Q: What is the target?

A: A lysozyme from Mucilaginibacter, possibly just one domain of it. The binder is a nanobody. All structures, and all verdicts on binding, are computed rather than measured.

Q: These are the starting sequences, each numbered sequentially rather than by an antibody scheme.

Target: MVKRQRRDAGVWTIGYGSIRYHDGKQVKPGDQLASEVQADALFRNTMGQYEDAVNQAVKVPLTQNQFDALVSFTYNEGTGALQGSTLLVKLNEKNYTEAAAHFLAWDKITDPKTGNKIICDTLVQRRREESQLFLAA

Nanobody: QVQLVESGGGLVQAGGSLRLSCAASGSTSGLNIMGWYRQAPGKQRDFLAVITYSGITIYADSVKGRFTISRDNAKNTAYLQMNSLKVEDTAVYYCAAKTHSDDEFSYWGQGTQVTVSS

The predicted pose of the binder on its target:
Amino acid sequence: MVKRQRRDAGVWTIGYGSIRYHDGKQVKPGDQLASEVQADALFRNTMGQYEDAVNQAVKVPLTQNQFDALVSFTYNEGTGALQGSTLLVKLNEKNYTEAAAHFLAWDKITDPKTGNKIICDTLVQRRREESQLFLAA
Amino acid sequence: QVQLVESGGGLVQAGGSLRLSCAASGSTSGLNIMGWYRQAPGKQRDFLAVITYSGITIYADSVKGRFTISRDNAKNTAYLQMNSLKVEDTAVYYCAAKTHSDDEFSYWGQGTQVTVSS
């Protein structure tokens, strides 16, 4: 069975970037390569459970972009959020464009003081990027 | 509780335009996403477009480029500008809305008929 995986582990804000020493010098080629390989391996190991959750929950064909968007969502919101979502319901009906719209609903955090949901601008932007990636086919 | 009322439907010739409005009333402070669907006779309800409170939009491929969703948050009103109308756009058009606490549309309007003649 072919397991779907994220195409680009560093596309989302998970910590890939230019590595610099305290004095501002860039990490040399050997250092950067080893560190990037180690970071990529740790990221892929961590992401495996979310990739598995998407593969188990989705019963319809996905493009690589759609898979990556769903893994990003599932990592951020949790496997339970995916499993209980209207996004998943519409997706499994092959209503891909409507499913993409349901990413946008997940834009709030719970205020720990009041228990009320409040809009989180970081999530608004993340959901926009995920829905755009999902629709890019 | 939120009530949605659509207006602006009617009869129009192919190639023409209509602008639908959806006014929300009641407990509107929690409105998050507003959207438009349609249902033609004998068919399932089709997704057309959504718009978030911040103005992010998604369109179904069948209407992209011809239909534009917008909203006026101060009036709690969403709009659907429909251009280059085709006979196959004939349907009852429904407004839908969800609050920030729901992950599906909980509020629906009564629908407004749009009829496109050739």

Where is the site?

A: Mainly on the target's helical stretch from T97 to A105, with T86, K108, R128 and L135 around it. Each variant is compared with the reference, the best design so far.

Q: Are I33→E in CDR1 and T52→R in CDR2 likely to strengthen binding?

A: No, they probably weaken it greatly. Both original residues touch the target's L104, and I33 also meets A105. The variant has no reliable pose. Charges may suit this nonpolar patch poorly, but neither mutation is isolated here.

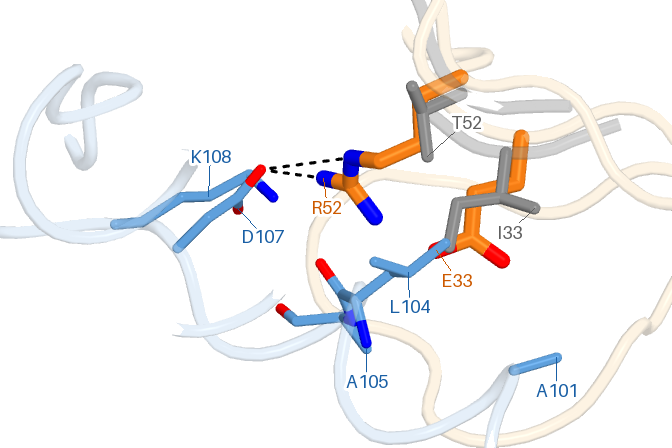
I33→E and T52→R near the target's L104 and A105, with old side chains gray, new ones orange and target residues blue. These views use one predicted model apiece and draw its polar contacts as dashes; only those that persist from model to model count as bonds in the text.

Q: Is I33→V with I58→T, in CDR2, deleterious?

A: Yes, severely so in the prediction. I58 lies against the target's A100, A101, L104 and L135. Both replacements are smaller and threonine is polar, so lost hydrophobic contact could explain why no dependable pose emerges.

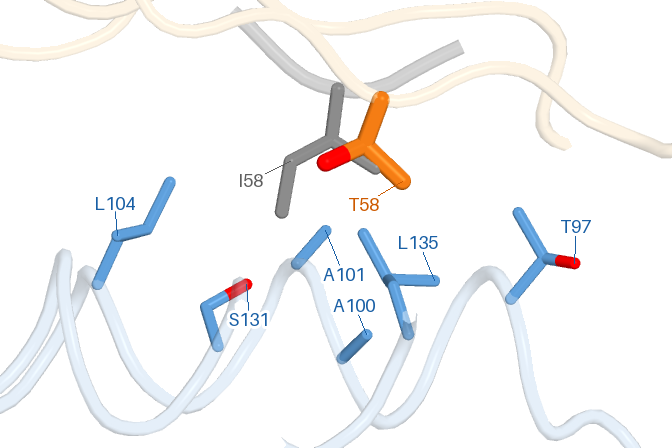
I58→T beside the target's A100, A101, L104 and L135.

Q: After F105→I in CDR3, does binding go down?

A: No, it is predicted to stay about level. F105 rests on the target's H102, whereas isoleucine finds no lasting contact. Other changes may compensate: although some contacts disappear, the binder's K98 and E104 gain hydrogen bonds to the target's T86, and its D102 forms a salt bridge with K117. The reference keeps F105.

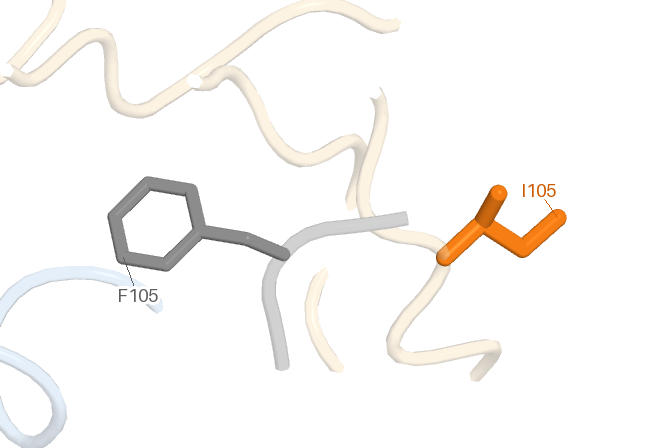
F105→I, with the old binder laid onto the new pose and no target residue close enough to draw.

Q: Should I expect T52→W to boost binding?

A: No, expect a steep decline. Threonine sits against the target's L104, while tryptophan leaves the placement uncertain. Its large ring may not fit there.

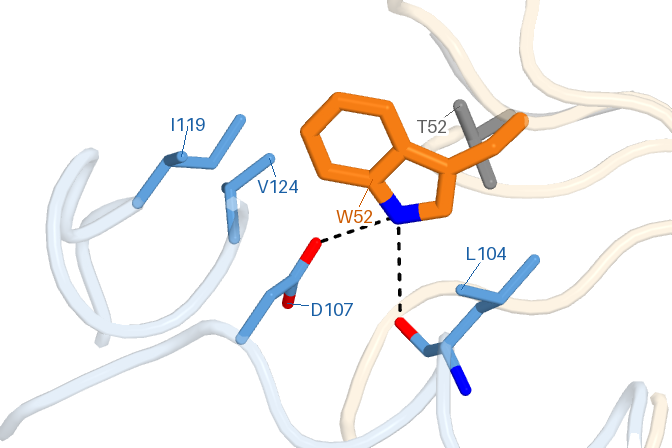
T52→W among the target's L104, D107, I119 and V124.

Q: Assume I58→D is introduced. Is binding predicted to drop?

A: Yes, sharply, and no credible pose remains. Aspartate would put a charge against the target's alanines and leucines, probably shedding water with no partner to repay the cost.

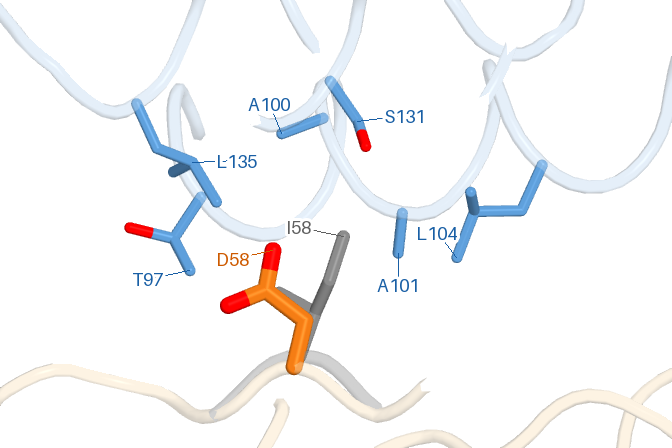
I58→D, laid onto the earlier design's pose, near the target's A100, L104 and L135.

Q: Is I33→E alone likely to strengthen binding?

A: No, it probably weakens it greatly. Contact with the target's L104 and A105 gives way to an uncertain pose, even without R52. Burying a carboxylate there is the likely problem.

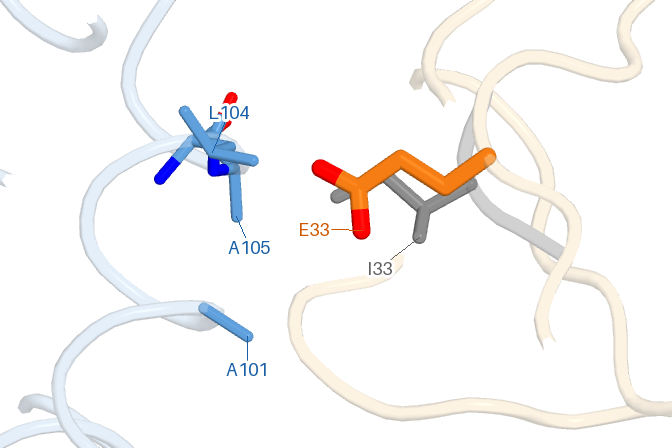
I33→E beside the target's A101, L104 and A105.

Q: Is N32→H in CDR1 deleterious?

A: No, it is predicted to be advantageous. Asparagine only grazes the target's A105, D107 and K108. Histidine settles against A105 and hydrogen-bonds to the other two, so it seems to engage this polar edge better. The binder's H100 also reaches the target's I119. This becomes the reference.

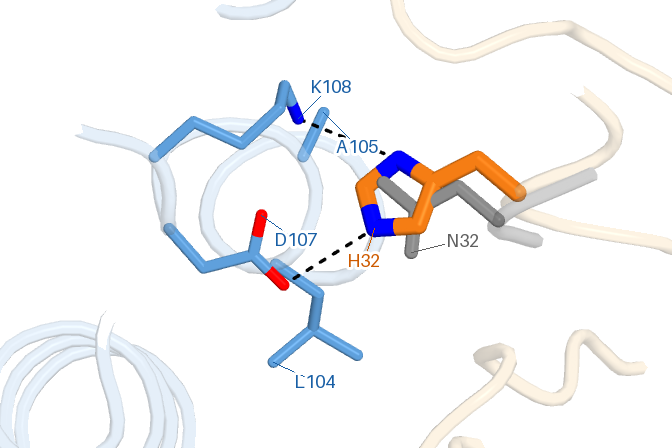
N32→H beside the target's A105, D107 and K108.

Q: Does binding go down after H32→D?

A: No, the prediction goes up. Aspartate trades histidine's contacts for a salt bridge with the target's K108. That attraction apparently outweighs the like charges now close together: D32 near the target's D107, and the binder's K98 near K108. D32 is carried forward.

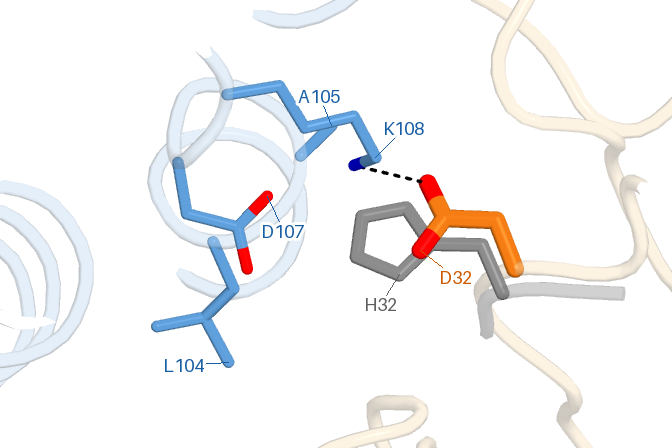
H32→D near the target's D107 and K108.

Q: Should I expect a boost from F105→V?

A: No, expect a large decline. Valine loses the ring's contact with the target's H102, the pose shifts, and the binder's D103 loses hydrogen bonds to the target's T86. Isoleucine was tolerated without that H102 contact, so valine's smaller size or the changed reference may matter.

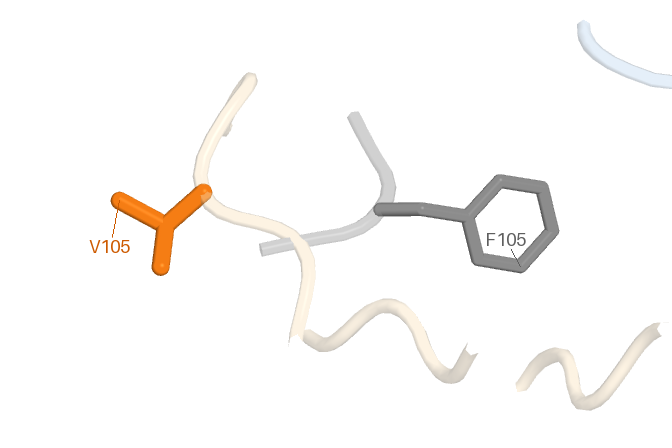
F105→V, with the old binder laid onto the new pose and no target residue close enough to draw.

Q: Assume I33→L is combined with H100→K in CDR3. Is binding predicted to drop?

A: Yes, heavily, with no trustworthy pose. H100 leans on the target's K108, which a lysine might repel, while leucine changes the shape facing L104 and A105. Either could be responsible.

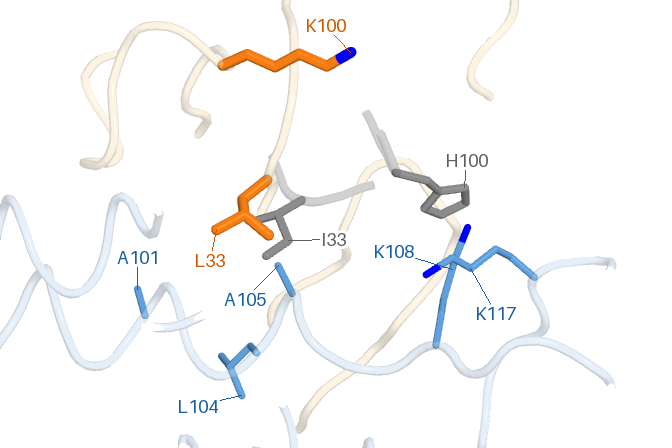
I33→L and H100→K near the target's L104, A105, K108 and K117.

Q: Is I33→L by itself likely to strengthen binding?

A: No, it probably weakens it greatly. The pose is again unreliable, so K100 is not needed for the loss. Leucine is about as hydrophobic as isoleucine but branches differently, suggesting that shape matters against the target's L104 and A105.

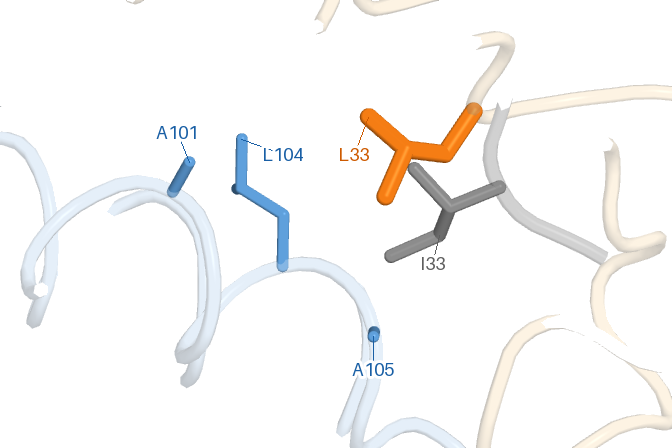
I33→L beside the target's A101, L104 and A105.

Q: Is I33→L together with T52→N deleterious?

A: No, the pair is predicted to be advantageous, and it becomes the reference. L33 meets the target's L104 and A105, and N52 touches L104, just as their predecessors did. The binder's I58 loses the target's A101, and its K98 no longer sits near K108. These contacts do not clearly explain the gain. Asparagine makes leucine acceptable, perhaps through a joint fit around L104, but is untested alone.

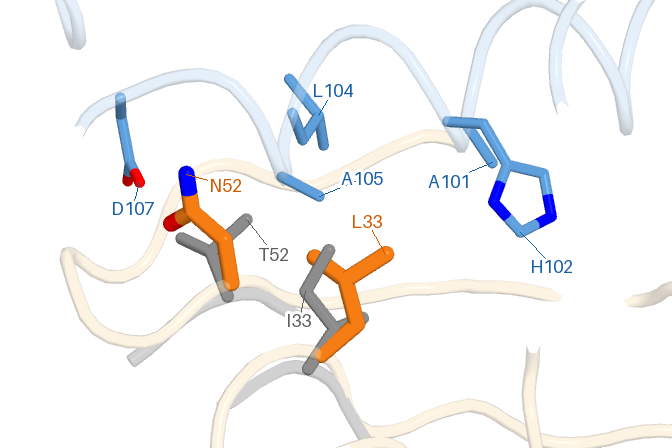
I33→L and T52→N around the target's L104 and A105.

Q: After L33→Y with D103→N in CDR3, does binding go down?

A: Yes, the prediction falls steeply and the placement becomes doubtful. Tyrosine may crowd the target's L104 and A105. Asparagine could disturb D103's hold on the target's S85 and T86, including hydrogen bonds to T86. The effects cannot be separated.

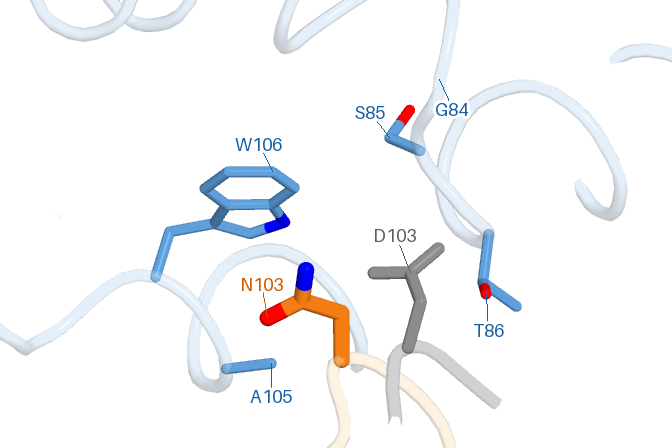
D103→N beside the target's G84, S85 and T86.

Q: Should I expect D32→S to boost binding?

A: No, expect a decline. Serine avoids the like charge of the target's D107, but replaces the K108 salt bridge with a hydrogen bond, suggesting that the charge pairing is worth more. CDR3 also changes, gaining contact with the target's W106 while losing some with S85, T86 and K108.

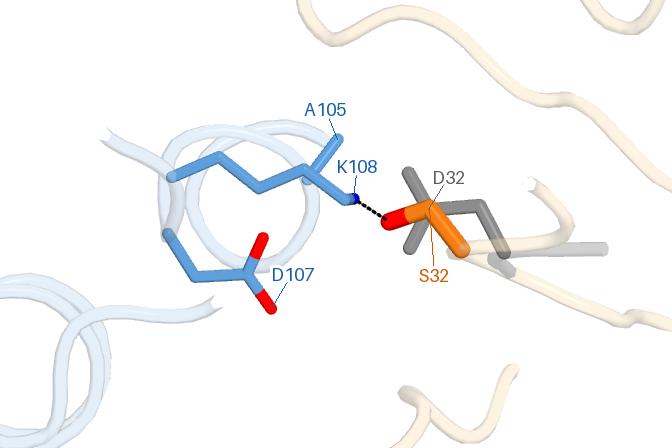
D32→S near the target's D107 and K108.

Q: Assume D103→H is introduced. Is binding predicted to drop?

A: Yes, it is predicted to drop. Histidine retains a hydrogen bond from its backbone to the target's T86, but loses aspartate's other bonds there and its close fit against S85 and T86. The compact carboxylate appears better suited to this spot.

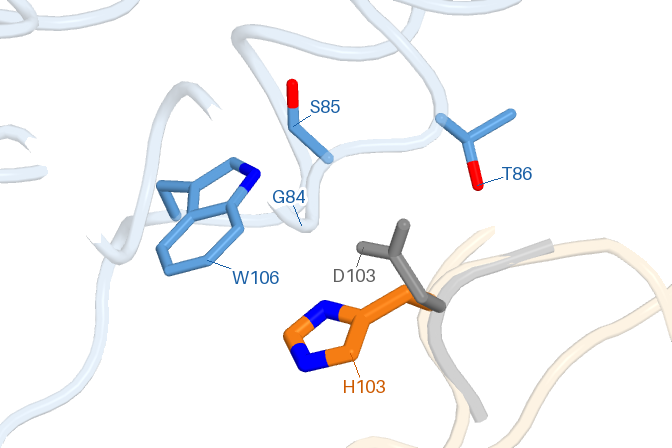
D103→H beside the target's S85, T86 and W106.

Q: Which design is best overall?

A: The one carrying N32→D, I33→L and T52→N. It is predicted to bind far better than the start, with a confidently modelled interface.

Final nanobody: QVQLVESGGGLVQAGGSLRLSCAASGSTSGLDLMGWYRQAPGKQRDFLAVINYSGITIYADSVKGRFTISRDNAKNTAYLQMNSLKVEDTAVYYCAAKTHSDDEFSYWGQGTQVTVSS

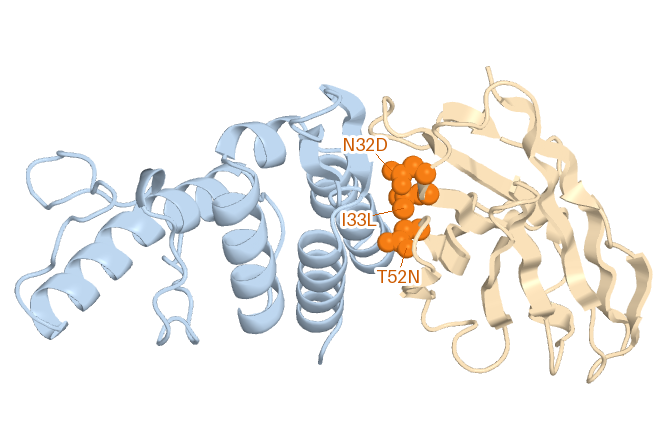
The final complex, with the target pale blue, the binder pale orange and side chains that differ from the start as orange spheres.

Q: What does this target want from a binder?

A: The predictions favor close-fitting nonpolar contact around the target's L104, with polar partners at the edges. On the binder, that means isoleucine at 58, an aliphatic residue at 33 and a modest side chain at 52, with L33 accompanied by N52. They favor aspartate at 32 for the target's K108, and at 103 for its T86. Phenylalanine at 105 covers the target's H102, though isoleucine is tolerated in the starting design.

The binder's framework residues Y37 and F47 meet the target's E98, while Y53, S54 and I56 in CDR2 reach I119, V124 and R128, respectively. None of these is tested by mutation.

The predictions argue against negative charge at the binder's 33 or 58, tryptophan at 52, valine at 105, and replacing either aspartate with the neutral residues tried singly. Positions 33 and 52 are best judged together, since a mutation that looks harmful alone can belong to a favorable pair.